A binder for this Rieske domain-containing protein from Gammaproteobacteria faces a mixed chemical surface. The site is built largely from strands and loops, where arginines and polar groups lie among hydrophobic side chains. Covering such a surface means displacing water, so the problem is to bury the oily parts without leaving charges and hydrogen-bonding groups unpaired.

The target sequence is: MAFHGLIRLDQLYDGYRGVFRIGREEILLLQQEGRVYLLDNRCPHQGFPLDRGTLRGERLICPRHGFAFHIERGDCFQASSCSLRIWSVAYQGSVIGVEF

The starting binder is this nanobody: EVQLQESGGGLVQAGGSLRLSCAASGRISSLIMMGWFRQAPGKEREFVAEILLRFGIPYYADSVKGRFTISRDNAKNTVYLQMNSLKPEDTAVYYCAALEPGSSDYTYWGQGTQVTVSS

A model of the two together, with the target as the first chain:
Amino acid sequence: MAFHGLIRLDQLYDGYRGVFRIGREEILLLQQEGRVYLLDNRCPHQGFPLDRGTLRGERLICPRHGFAFHIERGDCFQASSCSLRIWSVAYQGSVIGVEF
Amino acid sequence: EVQLQESGGGLVQAGGSLRLSCAASGRISSLIMMGWFRQAPGKEREFVAEILLRFGIPYYADSVKGRFTISRDNAKNTVYLQMNSLKPEDTAVYYCAALEPGSSDYTYWGQGTQVTVSS
């Protein structure tokens, strides 16, 4: 397991949206109401980038298909068989990252 | 620029029904979502329902689930709010709103239509 740094805490703000590529993973970072969320950036149905999607409360809506995903749990509001991977947030000093 | 025109408001007895309409005109081809909000005197505007225009997928506030149904008519660029089992607490001015790409908040608003539910 290795830490992969994404961004410093002082660069974040509510409404922040950033995409980070680490190896084969494309990770979407969102900050809302003081909380950071890390999700797969690719919609599981056709791979459309979700950083272009609409965030309505806890719903991240793919602009291509209209599928909505819960930003904390990753489950799809429209179908029980689809979901996004949710990454656990890790910290080293003032840097937010992921471990895998 | 988008213009929204609500209609269908009025006075109805508790337990009754009303259907609100919101016709959109202007640069409407890029709109993602339309919805309904309401505001009672002395209260903040609150979310009622919204629908993804392309896919017809609705979302509702808990207070109206099972009683209200949002729908759309693509040919008329109109969304509807069917309000059943109305209660005095539903009395408010109802506003139509529309969301464009890249925004997290509704950008366009109608002028509102009054719904009054008498006991």

Nothing is measured in a lab: structures are computed, and each effect is judged by how a prediction model rates the interface. Residues are numbered sequentially along each chain, not by an antibody scheme. Every replacement is made in the binder's best design so far, called the baseline, and CDR1, CDR2 and CDR3 are its three binding loops.

Q: Trial 1 makes S103F and S104R in CDR3. What follows when two serines become bulky?

A: The predicted effect is negative, and the starting design stays the baseline. Neither design docks convincingly, so contacts cannot explain the difference. An added positive charge may be unwelcome at an arginine-rich site.

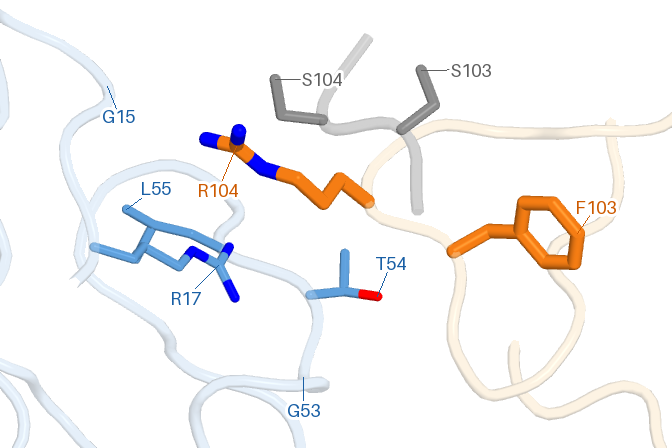
S103F and S104R near target Arg17, Thr54 and Leu55, with old side chains gray, new ones orange and target residues blue. In every panel, a dashed line is a polar contact in that particular model; the text goes by what most predictions agree on, which may be fewer bonds.

Q: Trial 2 combines R54W in CDR2 with Y106Q in CDR3. How does it fare?

A: The pair is expected to hurt and is dropped. It trades a charge for a large ring and a ring for an amide, but without a reliable placement before or after, the cause is unknown.

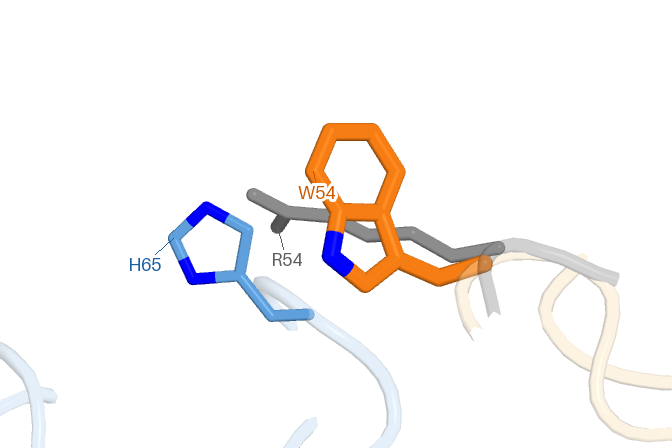
R54W beside target His65, with the old binder laid onto the new pose.

Q: Do the conservative replacements of trial 3, I57L in CDR2 and L99V in CDR3, matter?

A: They are expected to hurt. Both positions stay hydrophobic, one changing its branching and the other shortening. The binder's placement remains uncertain, leaving no contacts to interpret.

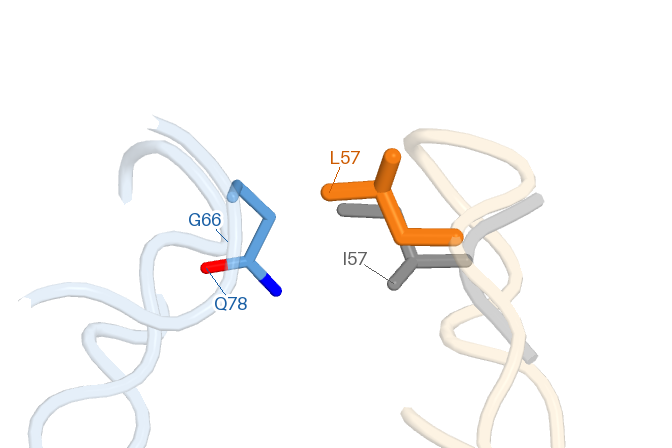
I57L with target Gly66 and Gln78.

Q: Trial 4 moves an aromatic ring within CDR2 through L52F and F55L. What is the effect?

A: It is predicted to be negative, so the baseline stands. The loop's composition is unchanged, which suggests that the ring's location matters, though neither complex is dependable enough to show why.

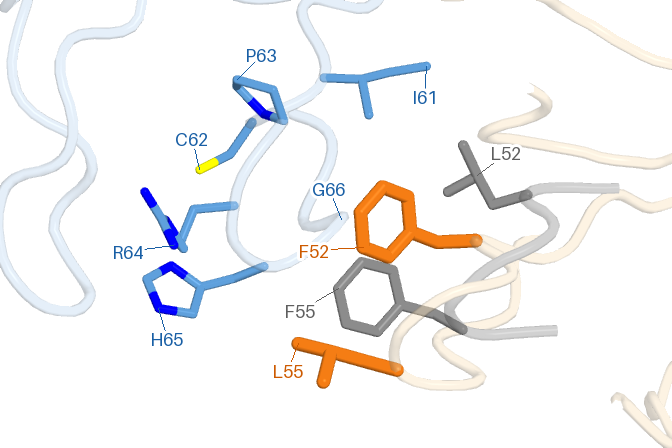
L52F and F55L along the target stretch from Ile61 to Gly66.

Q: What comes of Y59W in CDR2 and P101N in CDR3 in trial 5?

A: The pair is expected to help, and both enter the baseline. The binder now takes a defined position, with its Trp59 against target Arg59 and Ala68, while its Asn101 makes no consistent contact. The broad indole may suit the arginine's long side chain, and removing proline may free CDR3 to rearrange. The trial cannot separate these possibilities.

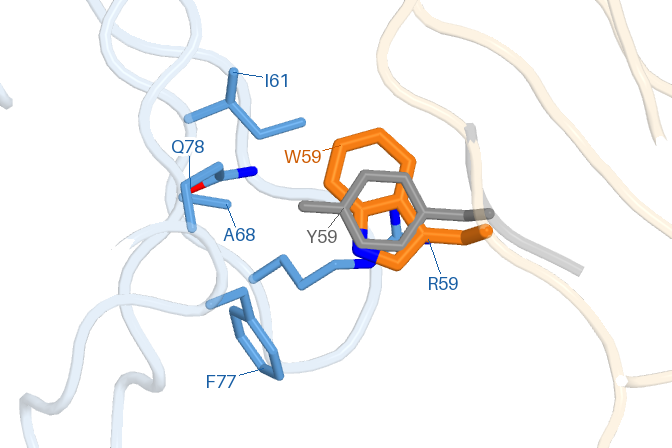
Y59W among target Arg59, Ile61, Ala68, Phe77 and Gln78.

Q: Trial 6 pairs I32R in CDR1 with F55L in CDR2. How does it compare?

A: The predicted effect is strongly negative, and neither is kept. In the baseline, binder Ile32 touches target Thr54, and binder Phe55 lies across target Arg64, His65 and Gly66. The variant no longer docks reliably. The new charge, the missing ring or both could be responsible.

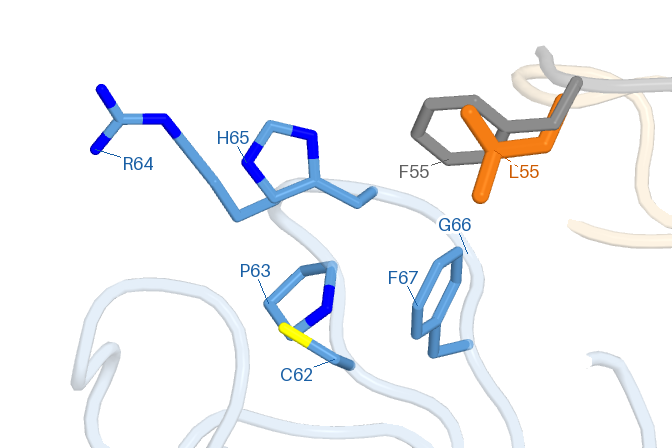
F55L near target Arg64, His65 and Gly66, with the variant laid onto the earlier pose.

Q: Trial 7 makes S104D and Y106F in CDR3. What does adding an acid and trimming a tyrosine do?

A: The predicted effect is positive, and both are carried forward. Binder Ser104 has no steady partner, whereas Asp104 forms a salt bridge with target Arg17 and rests against target Leu55, hydrogen bonding to its backbone. Binder Phe106 keeps the tyrosine's contact with target Arg56.

The binder also shifts. Its Arg54 reaches target His65, and its Phe55 leaves that histidine for target Phe67 and Gln78. Binder Ile32 and Leu52 lose touch with target Thr54 and Gly66, respectively. The charge pair is a plausible source of the gain, but this trial does not isolate it.

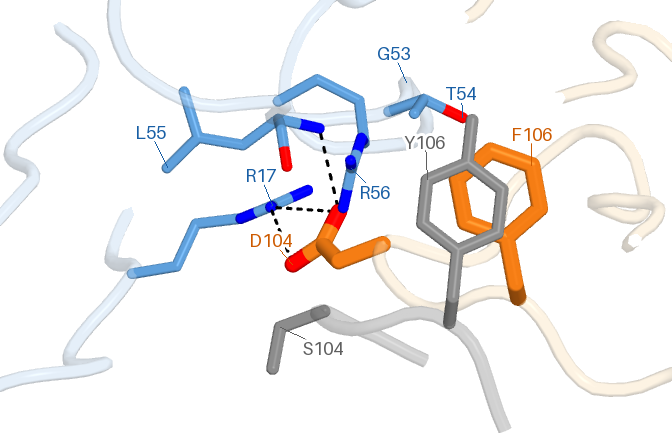
S104D and Y106F with target Arg17, Leu55 and Arg56.

Q: Trial 8 adds a hydroxyl in CDR2 through F55Y. Does it change anything?

A: The predicted effect is about neutral, so the binder keeps Phe55. Tyrosine preserves the contacts with target Gly66, Phe67 and Gln78 and adds a hydrogen bond to the backbone of target His65. Binder Ile32 also regains target Thr54. Perhaps the new bond only repays the cost of taking the hydroxyl out of water.

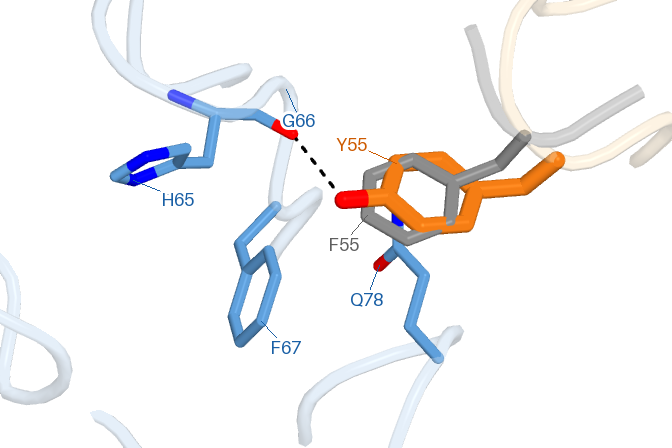
F55Y with target His65, Gly66, Phe67 and Gln78.

Q: How does F55W, at the same position, fare in trial 9?

A: It is expected to help and joins the baseline. Like phenylalanine, tryptophan lies against target Gly66, Phe67 and Gln78, and it adds a hydrogen bond to the target's His65 backbone. Since tyrosine bonds there too without a gain, the advantage probably comes from the indole's larger surface or its different bonding geometry.

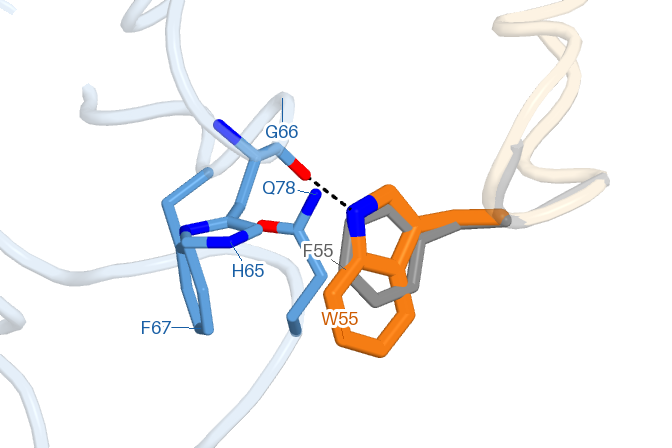
F55W with target His65, Gly66, Phe67 and Gln78.

Q: Trial 10 puts tryptophan into CDR3 with D104W. What happens?

A: This is expected to hurt badly. The ring touches target Gly15, Arg17, Leu30, Thr54 and Leu55, but the aspartate's salt bridge and hydrogen bond disappear. Binder Trp55 slides toward target Pro63 and His65, losing its backbone hydrogen bond and its contact with target Phe67, while binder Arg54 leaves target His65. Broader contact apparently cannot replace well-matched polar bonds, and the binder keeps Asp104.

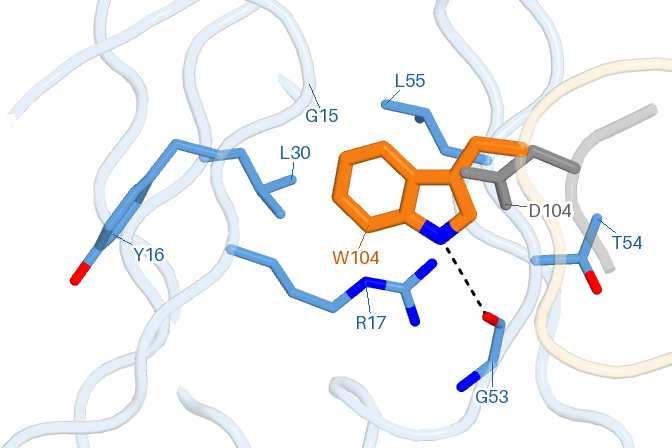
D104W among target Gly15, Arg17, Leu30, Thr54 and Leu55.

Q: What do G102N and D104G, both in CDR3, do in trial 11?

A: Their predicted effect is negative. Binder position 102 trades its backbone hydrogen bond to target Thr54 for one to target Arg17, and both new residues bond backbone to backbone with target Leu55, but the salt bridge is gone. Binder Glu50, Leu52 and Trp55 gain contacts with target Arg56, Gly66 and Pro63, respectively. As in trial 10, binder Trp55 loses its hydrogen bond and target Phe67, and binder Arg54 loses target His65. The backbone pairing may compensate only partly.

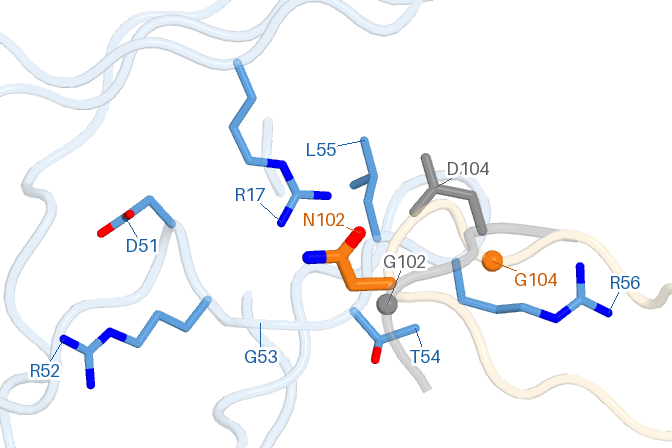
G102N and D104G near target Arg17, Thr54 and Leu55, with the old binder laid onto the new pose.

Q: Trial 12 makes M33Y in CDR1. How does a ring compare with methionine?

A: It is expected to hurt severely. Binder Met33 rests against target Arg56, and with tyrosine the complex has no dependable arrangement. A flexible chain probably fits a space that the rigid ring cannot.

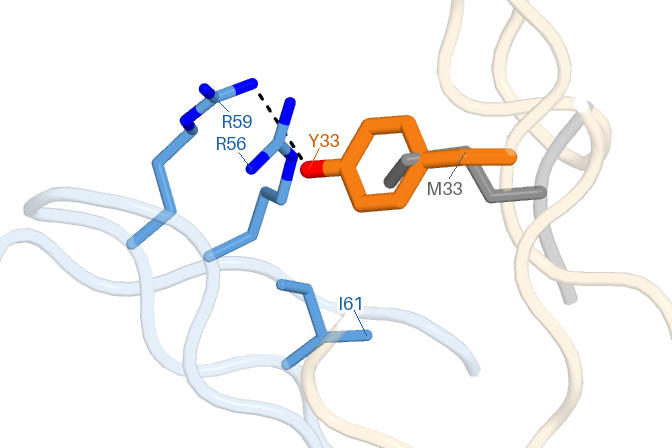
M33Y with target Arg56, Arg59 and Ile61.

Q: Trial 13 moves the CDR3 aspartate back one place through S103D and D104G. What results?

A: The predicted effect is large and negative. Binder Ser103 hydrogen bonds through its backbone to target Thr54, but Asp103 finds no steady partner. Binder Gly104 only grazes target Leu55 and Arg56, with no salt bridge. Binder Leu99 leaves target Thr54 and Arg56, binder Asn101 switches its hydrogen bond from the target's Pro63 backbone to Thr54, and binder Ile32 picks up target Thr54 and Ile61. The loop's net charge is unchanged, so placement of the acid seems to count.

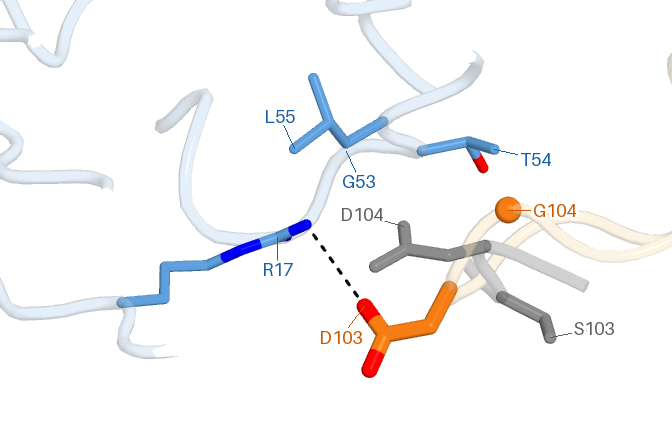
S103D and D104G with target Arg17, Gly53, Thr54 and Leu55.

Q: In trial 14, W55N puts a small amide in CDR2. What is the effect?

A: It is expected to hurt greatly. Asparagine merely brushes target His65 and Gly66, reproducing neither the tryptophan's packing nor its hydrogen bond. In CDR3, binder Leu99 loses target Arg56 and binder Asn101 loses target Pro63, suggesting that the large ring helps seat the neighbouring loop too.

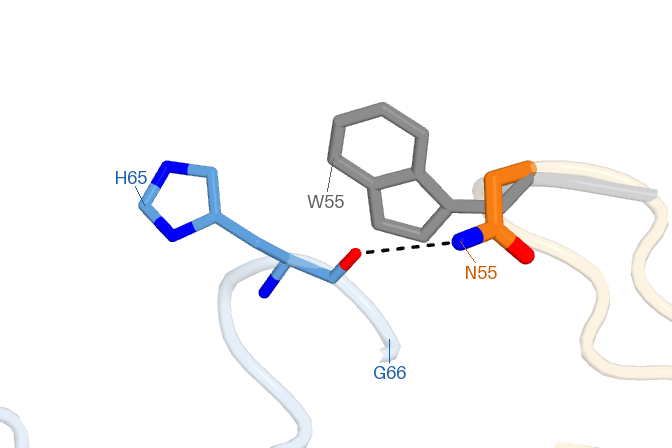
W55N beside target His65 and Gly66, with the old binder laid onto the new pose.

Q: Trial 15 joins L52Y in CDR2 to S103P in CDR3. How does that go?

A: A strongly negative effect is predicted. Tyrosine keeps the leucine's contact with target Ile61, but proline loses the serine's backbone bond to target Thr54. Binder Leu99 parts from target Thr54 and Arg56, and binder Asn101 loses its bond to target Pro63. Proline lacks a backbone NH and restricts loop shape, which could explain this, though tyrosine may contribute.

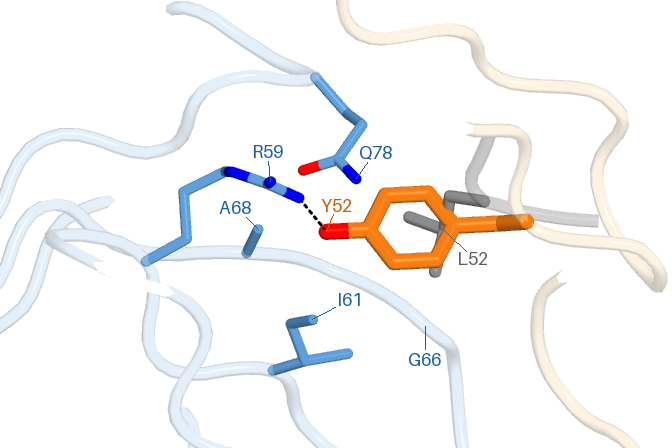
L52Y with target Arg59, Ile61, Gly66, Ala68 and Gln78.

Q: What about L52F in CDR2 with D104A in CDR3, in trial 16?

A: The pair is expected to hurt badly. In the baseline, binder Leu52 touches target Ile61 and binder Asp104 pairs with target Arg17, whereas the variant cannot be placed with confidence. Losing the acid fits the earlier results, so the ring's own effect is unresolved.

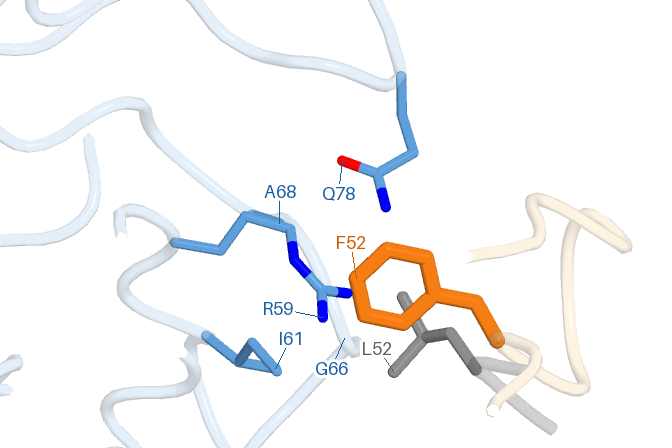
L52F with target Arg59, Ile61, Gly66, Ala68 and Gln78.

Q: Trial 17 restores the original CDR2 aromatics through W55F and W59Y. How do they fare now?

A: The predicted effect is sharply negative. Binder Phe55 touches target His65 and Gly66 but lacks the tryptophan's hydrogen bond and its reach to target Phe67 and Gln78. Binder Tyr59 keeps target Arg59 and hydrogen bonds to target Gln78, but loses the baseline's contact with target Phe77. The smaller rings appear to cover this surface less well, though their separate shares are unknown.

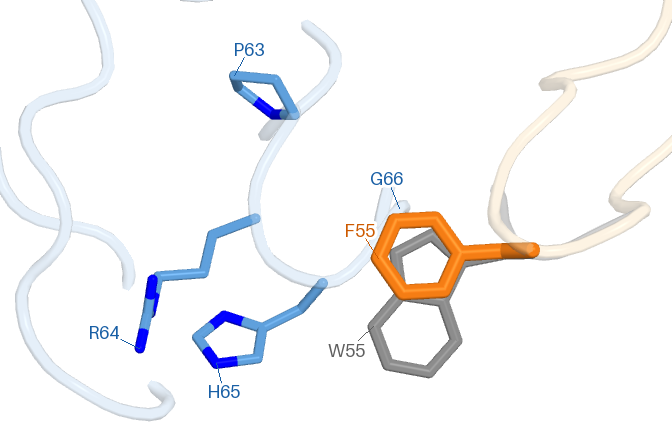
W55F near target Pro63, Arg64, His65 and Gly66, with the old binder laid onto the new pose.

Q: Trial 18 makes L99R and D104E in CDR3. What do a new arginine and a longer acid do?

A: They are expected to hurt severely, and the baseline stands. Binder Leu99 lies against target Thr54 and Arg56, so an arginine there may be repelled. Glutamate may also be too long to copy the aspartate's bonds to target Arg17 and Leu55. The variant has no reliable placement to distinguish these explanations.

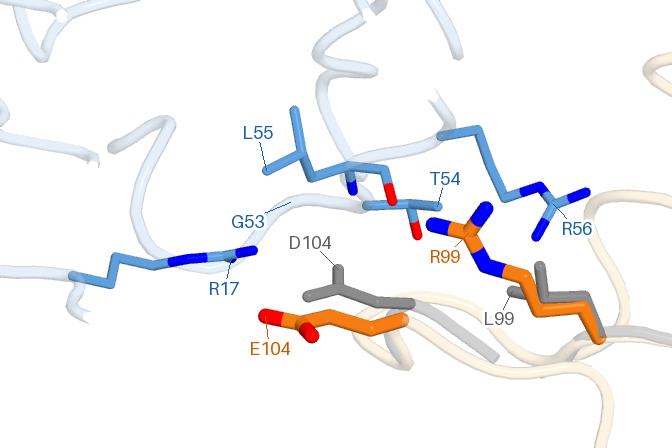
L99R and D104E near target Arg17, Thr54, Leu55 and Arg56, with the variant laid onto the earlier pose.

The best design overall comes from trial 9 and carries F55W, Y59W, P101N, S104D and Y106F. It is predicted to be far better than the start, with moderate confidence in its modelled interface.

Its sequence is: EVQLQESGGGLVQAGGSLRLSCAASGRISSLIMMGWFRQAPGKEREFVAEILLRWGIPWYADSVKGRFTISRDNAKNTVYLQMNSLKPEDTAVYYCAALENGSDDFTYWGQGTQVTVSS

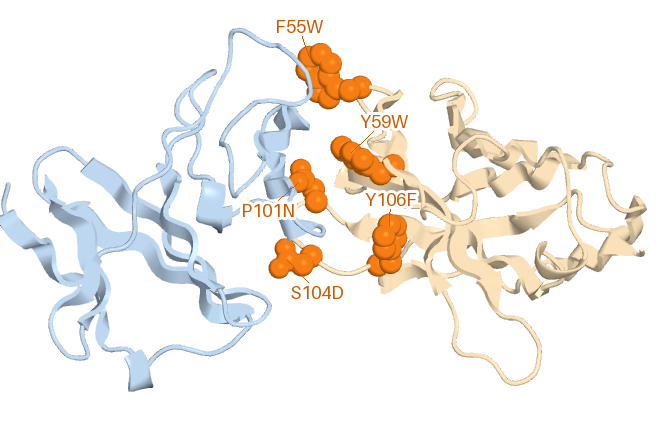
The whole final complex, with the target pale blue, the binder pale orange and side chains that differ from the start as orange spheres.

Against this target, the predictions favor large aromatics in CDR2 and a precisely placed acid in CDR3. Single replacements support tryptophan at binder position 55, covering target Gly66, Phe67 and Gln78 while bonding to the His65 backbone, and aspartate at binder position 104, engaging target Arg17 and Leu55. Binder Trp59, against target Arg59 and Phe77, is supported only by paired changes, as are binder Asn101 at target Pro63 and binder Phe106 at target Arg56.

Around these, the favored design keeps nonaromatic hydrophobic side chains: binder Met33 and Leu99 against target Arg56, and binder Leu52 against target Ile61. The backbones of binder Gly102 and Ser103 bond to target Thr54, and binder Glu50, never varied, forms salt bridges with target Arg56 and Arg59. In the binder, the predictions argue against shrinking Trp55, removing or moving the acid at 104, and putting tyrosine at 33. Less directly, paired trials caution against arginine at 32 or 99, a ring at 52 and proline at 103.